Client: What surface does this nanobody cover on its target, the ChrR-like cupin domain-containing protein from Alphaproteobacteria?

Target: MDLLNQDKHTWERYTGTSLGRTVDYSGTILGFHDDAHVDVLYRWAPNAYCHFHRHFAPASSIVLEGEFHVYDYVDGKEVGHRIRQVGDYSHTSGIEDHIEQGGPEGALVIFSLYAPDGVLTQRLDDDGSVMQTVTLDALKTKHTALL

Starting nanobody: EVQLVESGGGLVQAGGSLRLFCAASGFTIKGYLPAWLRQAPGKRREWVADILIPPYKKYADSVKDRFTISRDNAKNTVSLQMNSLKPEDTAIYFCARADPDKPVNPKRTDDDFGYWGQGTQVTVSS

Modelled complex:
Amino acid sequence: MDLLNQDKHTWERYTGTSLGRTVDYSGTILGFHDDAHVDVLYRWAPNAYCHFHRHFAPASSIVLEGEFHVYDYVDGKEVGHRIRQVGDYSHTSGIEDHIEQGGPEGALVIFSLYAPDGVLTQRLDDDGSVMQTVTLDALKTKHTALL
Amino acid sequence: EVQLVESGGGLVQAGGSLRLFCAASGFTIKGYLPAWLRQAPGKRREWVADILIPPYKKYADSVKDRFTISRDNAKNTVSLQMNSLKPEDTAIYFCARADPDKPVNPKRTDDDFGYWGQGTQVTVSS
């Protein structure tokens, strides 16, 4: 599968505002490998963000293009900022609140997610209230409907 | 049909322990937010605890450190271990669930939980 040929993928685009910042990123589901794993390719527009969210599923990720910024939050306060360059491999297994951003040329990142309990993330409002719980089963249903 | 059936209630003396069980049918609890609610005599139904995944549990302040919520996805069940019981814990206990696609109120009321069972009575004697 050619991950870098973005025209070969069907993208779902997400737009809006989160933490006062412009949300503009897209995702495509690459596949489900069992009852607990999903691989997703995400693309950020230049300087734009994803939604503020709480991550539950352990994730491995690799930055494929551009520059990828991760802003970590604890109790509603930014406590960290990581900048990930092309080729950066990361694995996280803790429960984390964060918002991510594409660099000046955007970012392309592959994620491999492990959700044995069926929960991937929760989308948060600016005050940390849960707006939606993203589940593995919901992604499977959406993916099947798009085929 | 969605069904939630509670069991394990009964009479217990203050300081005692009790374990409640909730059997779910018509849906798989994996991917939903199961919860325990309770209603004391003459009071409105209140949230007690919920569990999203095993390491991510939340409790009402009144039961924190005394109650433990658990889930068993293979058995499609949720349980509530209640230790150090007090007379004010006397209530009907309901198993409930929230819709993953809808917001959850930060105060966590029964309005956040669209389905619940018939309940099981817990009575704590002084």

Consultant: It covers a patch of strands and loops. CDR2 sits over the target's R54, F56 and V119, CDR1 meets the target loop around D117, and CDR3 follows the target strand from S129 to T133. Numbering is sequential along each chain, with no antibody scheme. Every structure and binding effect here is inferred by computation rather than observed. Each round compares one nanobody mutation with the reference, meaning the best design so far.

Client: Does the P103->T variant retain less affinity than the starting design?

Consultant: Yes, it is predicted to retain far less. P103 in CDR3 rests against the target's M131, and with threonine the nanobody cannot be placed reliably. A hydroxyl group may be a poor neighbour for the greasy methionine side chain.

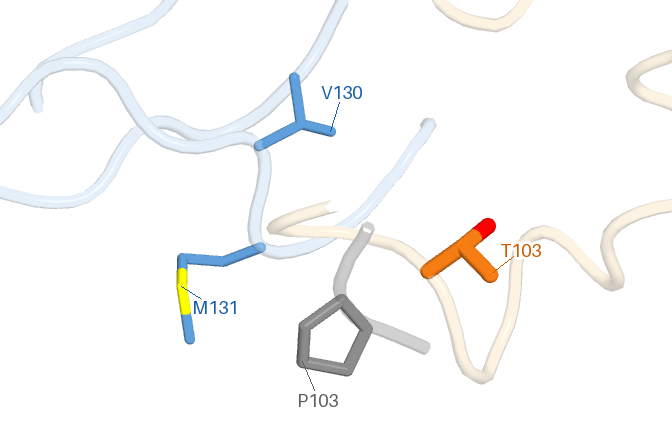
P103->T is laid onto the earlier design's pose near target V130 and M131, with the old side chain gray, the new one orange and target residues blue. The close-ups each come from a single predicted structure, whose polar contacts are dashed; the discussion ignores those that don't recur across predictions.

Client: We are deciding which designs to keep, so should I53->T bind worse than the reference?

Consultant: Yes, far worse, by prediction. I53 in CDR2 lies against the target's F56, D117 and V119, while the variant has no dependable binding geometry. Threonine is branched like isoleucine but smaller and more polar, so it probably covers the phenylalanine and valine poorly.

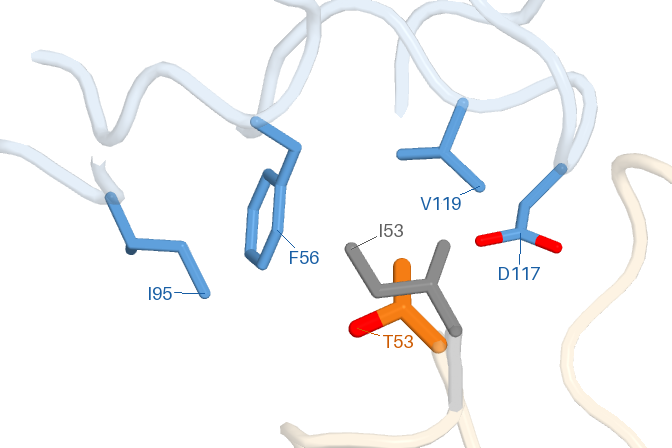
I53->T is shown with target residues F56, I95, D117 and V119.

Client: True or false: L52->I would cost the nanobody some binding.

Consultant: True, binding is predicted to drop. L52 in CDR2 nestles against the target's F56, V119 and Q122; with isoleucine, the position of the nanobody is uncertain. The two side chains are equally large and both nonpolar, which suggests that shape matters: isoleucine branches closer to the backbone.

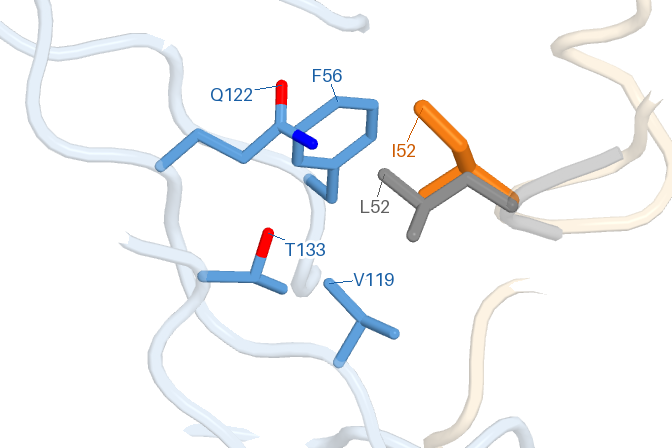
L52->I is shown with target residues F56, V119, Q122 and T133.

Client: Does the D101->N variant hold less affinity than the reference?

Consultant: Yes, its computed affinity is lower. D101 in CDR3 forms a hydrogen bond with the target's Q132, and the variant gives no trustworthy complex to compare. Asparagine keeps the size but trades a charged carboxylate for a neutral amide, which may accept that bond less well.

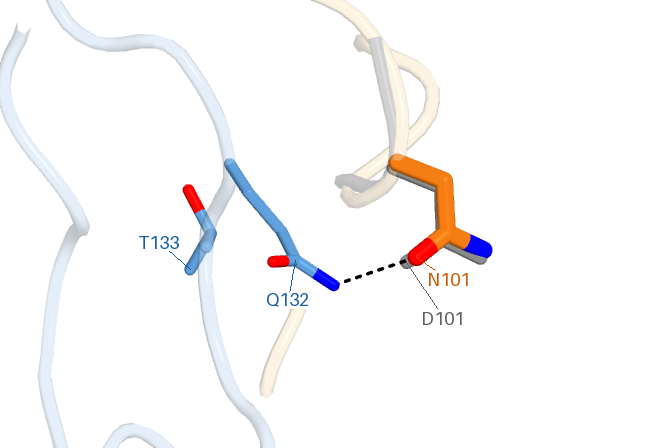
D101->N appears beside target residues Q132 and T133.

Client: Should we expect P100->S to bind worse than the reference?

Consultant: Yes, it is expected to bind worse. P100 in CDR3 leans on the target's T133, and their backbones share a hydrogen bond. How the serine variant sits is unresolved. Serine could make the same backbone bond, but proline's ring restricts the chain and may hold it ready for pairing.

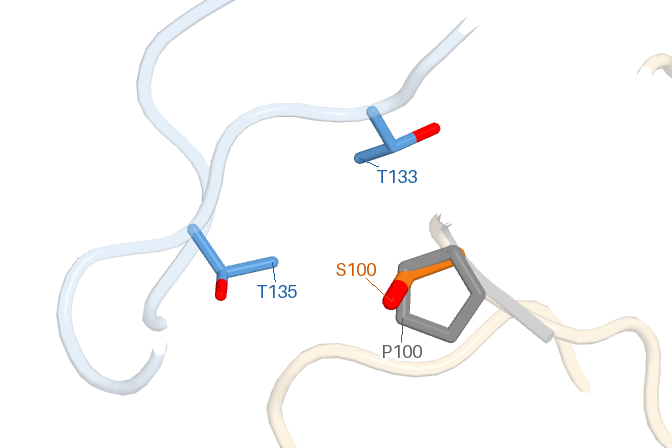
P100->S appears beside target residues T133 and T135.

Client: True or false: I53->Y would give up some binding.

Consultant: True, and the predicted loss is large. Isoleucine fits against the target's F56, D117 and V119, whereas tyrosine leaves the nanobody without a convincing placement. Its ring may be too bulky. Since the smaller threonine also fares badly, this spot seems to suit a medium-sized, nonpolar side chain.

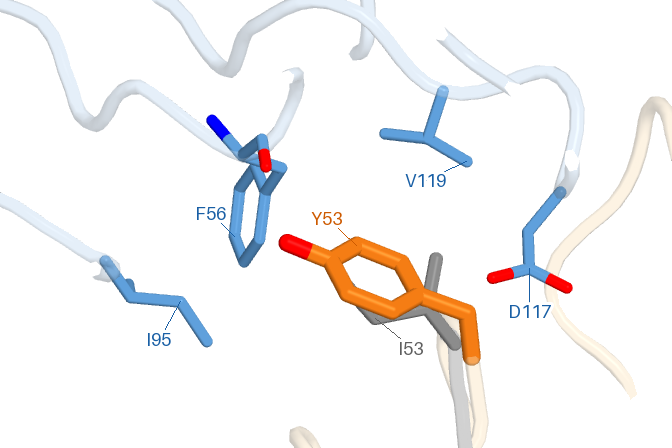
I53->Y is laid onto the earlier design's pose among target residues F56, I95, D117 and V119.

Client: Does P54->E leave the nanobody with less affinity?

Consultant: Yes, much less, as modelled. P54 in CDR2 touches the target's D117, and no reliable arrangement emerges with glutamate. A negative charge beside that aspartate would probably be repelled, and losing proline may also loosen the loop.

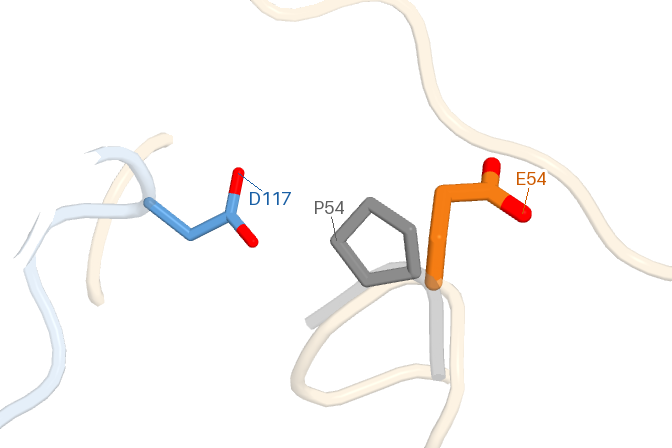
P54->E is drawn with the target's D117.

Client: In choosing what to keep, should we expect P34->L to bind worse?

Consultant: No, it is predicted to bind better, so this variant becomes the reference. Neither proline nor leucine at this CDR1 position keeps a steady contact with the target, so the contacts do not explain the gain. Leucine might help indirectly, through the nanobody's own packing or backbone shape.

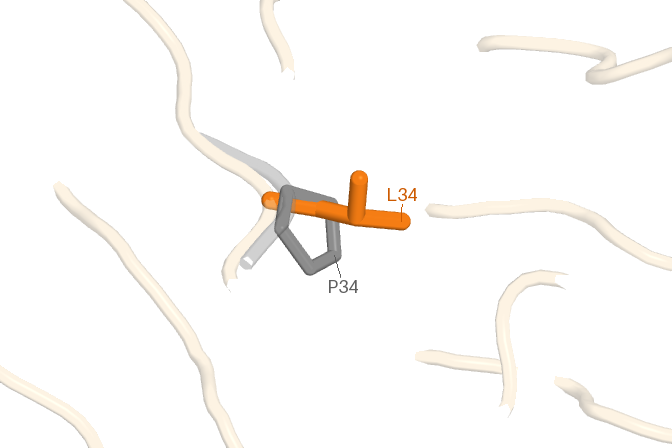
P34->L is shown with no target residue near enough to draw.

Client: True or false: L52->M would weaken binding relative to this new reference.

Consultant: True, predicted binding falls sharply. Methionine still meets the target's F56 and V119, but it contacts T133 in place of Q122. Together with the isoleucine result, this suggests that being nonpolar is not enough, and that leucine's particular shape fits better than a longer, more flexible chain.

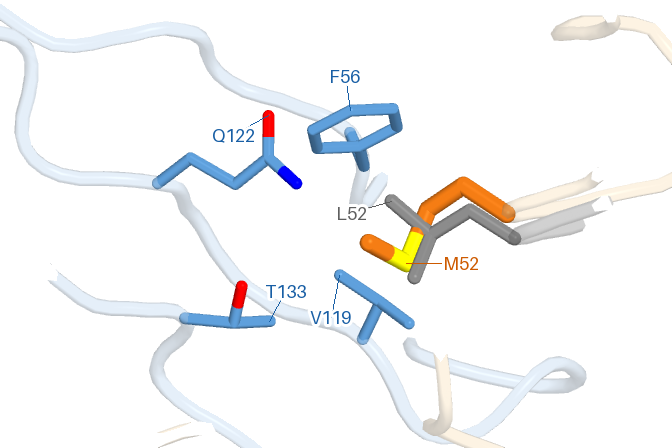
L52->M is drawn among target residues F56, V119, Q122 and T133.

Client: Does the G31->N variant retain less affinity?

Consultant: Yes, far less is predicted. In the reference, the backbone of G31 in CDR1 forms a hydrogen bond with the backbone of the target's D117. With asparagine, the binding geometry is in doubt. Glycine has no side chain, which may permit a close approach or a bend that asparagine hinders.

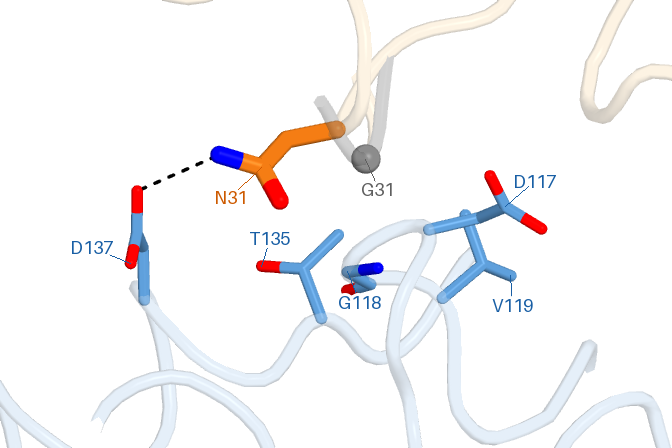
G31->N is shown with target residues D117, G118, V119, T135 and D137.

Client: For our selection, should P106->V bind worse than the reference?

Consultant: No, it is expected to bind better, and it is carried forward with P34->L. P106 in CDR3 contacts the target's S129, while valine lies against both G128 and S129. The wider contact may help, and valine also has the backbone NH that proline lacks, a useful group alongside a strand.

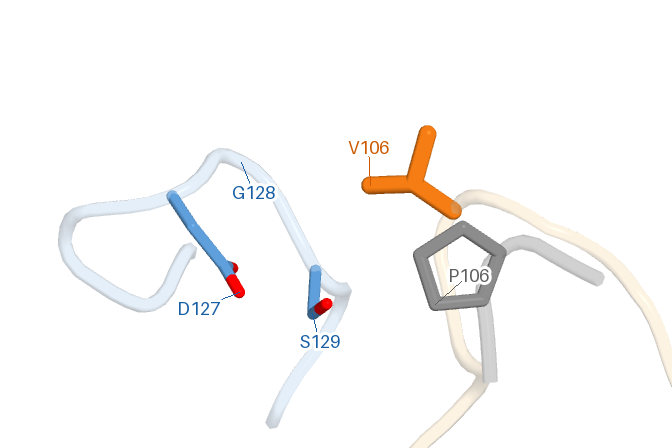
P106->V is shown with target residues D127, G128 and S129.

Client: True or false: D101->E would cost some binding.

Consultant: False; predicted binding is about the same, and the reference keeps D101. Glutamate forms a hydrogen bond with the target's Q132 just as aspartate does. Given the loss with asparagine, the carboxylate appears to matter more than the length of the chain carrying it.

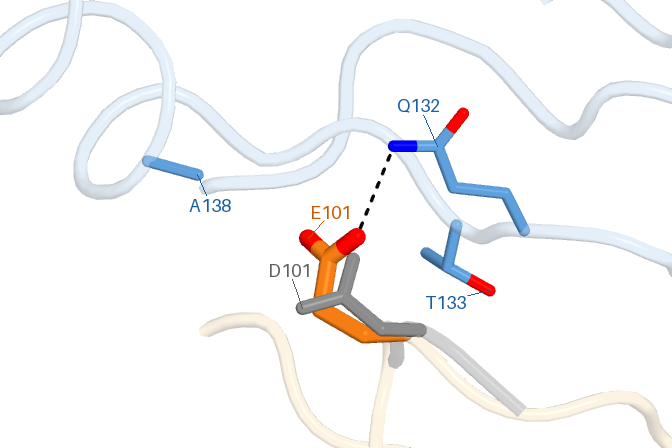
D101->E appears with target residues Q132, T133 and A138.

Client: Does the P103->D variant have less affinity than the reference?

Consultant: Yes, its modelled affinity is far lower. In the current reference, P103 only grazes the target's V130 and M131. Aspartate does sit against M131, but a contact need not be favorable: moving a charge out of water and onto a nonpolar surface probably costs more than it returns.

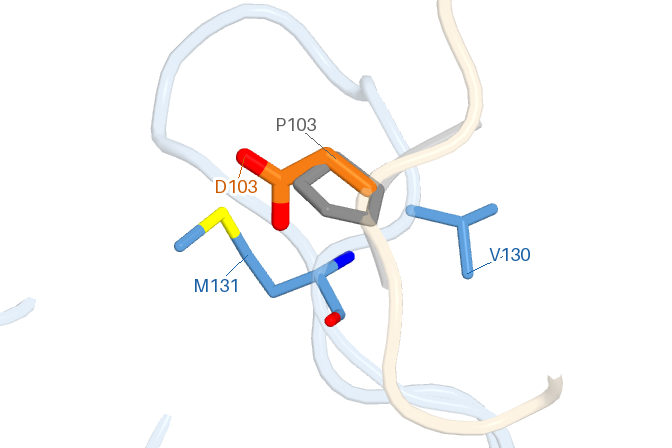
P103->D appears beside target residues V130 and M131.

Client: Before we decide on G31->R, should it bind worse than the reference?

Consultant: Yes, it is expected to bind far worse. Glycine makes its backbone hydrogen bond with the target's D117, but the arginine variant cannot be positioned with any certainty. A positive charge might seem welcome among the nearby target aspartates, yet a lack of room probably outweighs any attraction.

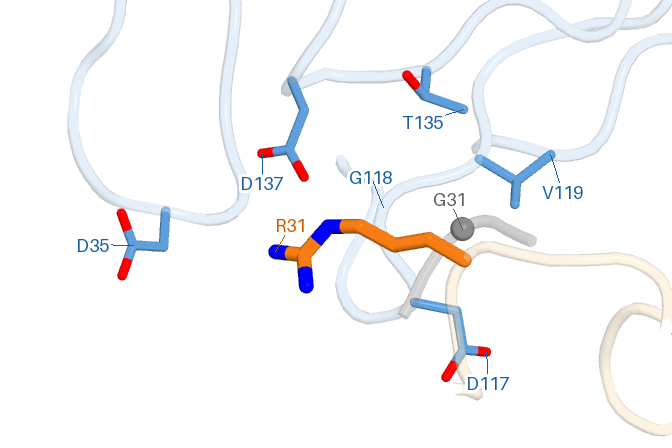
G31->R is drawn with target residues D35, D117, G118, V119, T135 and D137.

Client: True or false: N105->R would take away some binding.

Consultant: False; it is computed to gain binding, so the mutation joins the reference. Asparagine and arginine at this CDR3 position both just brush the target's S129, which leaves the gain unexplained by contacts. Longer-range attraction to acidic target residues such as D127 is possible, but that is conjecture.

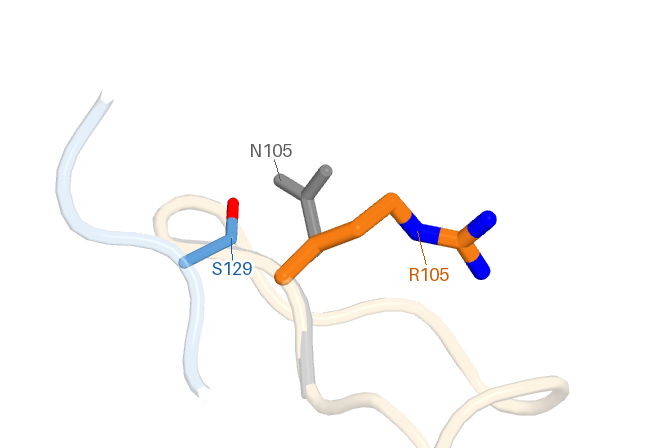
N105->R is shown beside the target's S129.

Client: Does the G31->L variant keep less affinity than the reference?

Consultant: Yes, its predicted affinity is much lower. Leucine presses on the target's T135, and the backbone bond to D117 is gone. Other contacts go too: the nanobody's K30 leaves target G118, P100 loses its backbone bond to target T133, and D101 loses its bond to target Q132. The added bulk seems to shift both CDR1 and CDR3. With polar, charged and nonpolar replacements all faring badly, glycine's small size or backbone freedom is probably what counts.

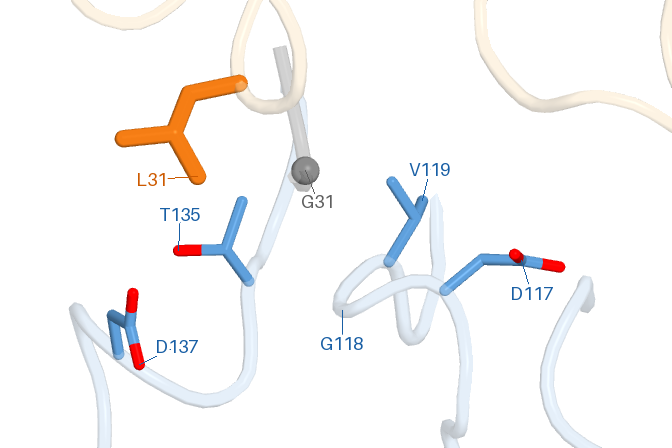
G31->L appears with target residues D117, G118, V119, T135 and D137.

Client: As we weigh which designs to keep, should P55->T bind worse?

Consultant: No, it is predicted to bind better, and it becomes part of the reference. P55 in CDR2 has no steady target contact, while threonine lightly touches the target's I95. So faint a contact hardly explains the gain. Replacing the second of two consecutive prolines might let the loop settle more comfortably.

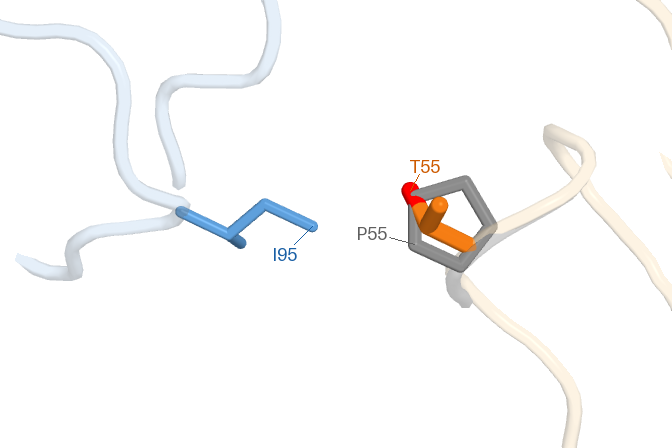
P55->T is drawn with the target's I95.

Client: True or false: P103->I would cost the nanobody some binding.

Consultant: False; modelled binding stays about level, and the reference keeps P103. Proline skims the target's V130 and M131, whereas isoleucine rests against M131. Set beside the large losses with threonine and aspartate, this suggests that the position needs a nonpolar side chain more than it needs proline's ring.

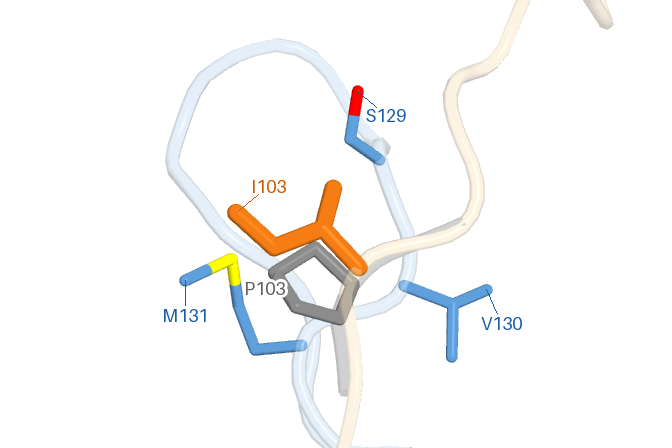
P103->I is shown with target residues S129, V130 and M131.

Client: Which design ranks highest overall?

Consultant: The one combining P34->L, P55->T, N105->R and P106->V. It is predicted to bind far better than the starting nanobody, and its interface is modelled with confidence. In that complex, V106 also makes a backbone hydrogen bond to the target's S129.

Final nanobody: EVQLVESGGGLVQAGGSLRLFCAASGFTIKGYLLAWLRQAPGKRREWVADILIPTYKKYADSVKDRFTISRDNAKNTVSLQMNSLKPEDTAIYFCARADPDKPVRVKRTDDDFGYWGQGTQVTVSS

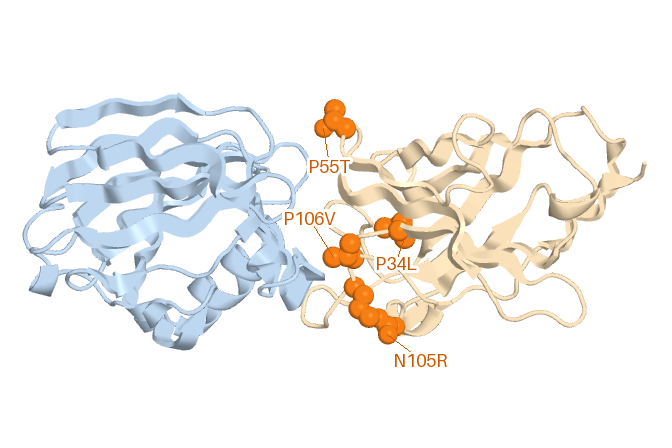
The whole final complex is shown with the target pale blue, the nanobody pale orange and the side chains that differ from the start as orange spheres.

Client: So what does this target want from a binder?

Consultant: The predictions favor a closely fitted, nonpolar CDR2. The nanobody's L52 and I53 cover the patch around target F56 and V119, and every change of shape or polarity tried there ranks lower. Its Y56, never varied here, hydrogen-bonds to target R54 and lies against target F56 and I95. Beside target D117, where the nanobody's K30 also rests, they favor glycine at 31 and proline over glutamate at 54.

Along the target strand, they favor backbone pairing by CDR3, with P100 bonded to target T133 and V104 to target V130. The preferred side chains there are a carboxylate at 101 for target Q132, a nonpolar group at 103 beside target M131, and valine at 106 against target G128 and S129. The nanobody's L34, T55 and R105 are favored too, though they make little or no direct contact.

They argue against adding a side chain at 31, reshaping 52 or 53, placing an acid at 54, using serine at 100, neutralizing 101, or putting a polar or charged group at 103.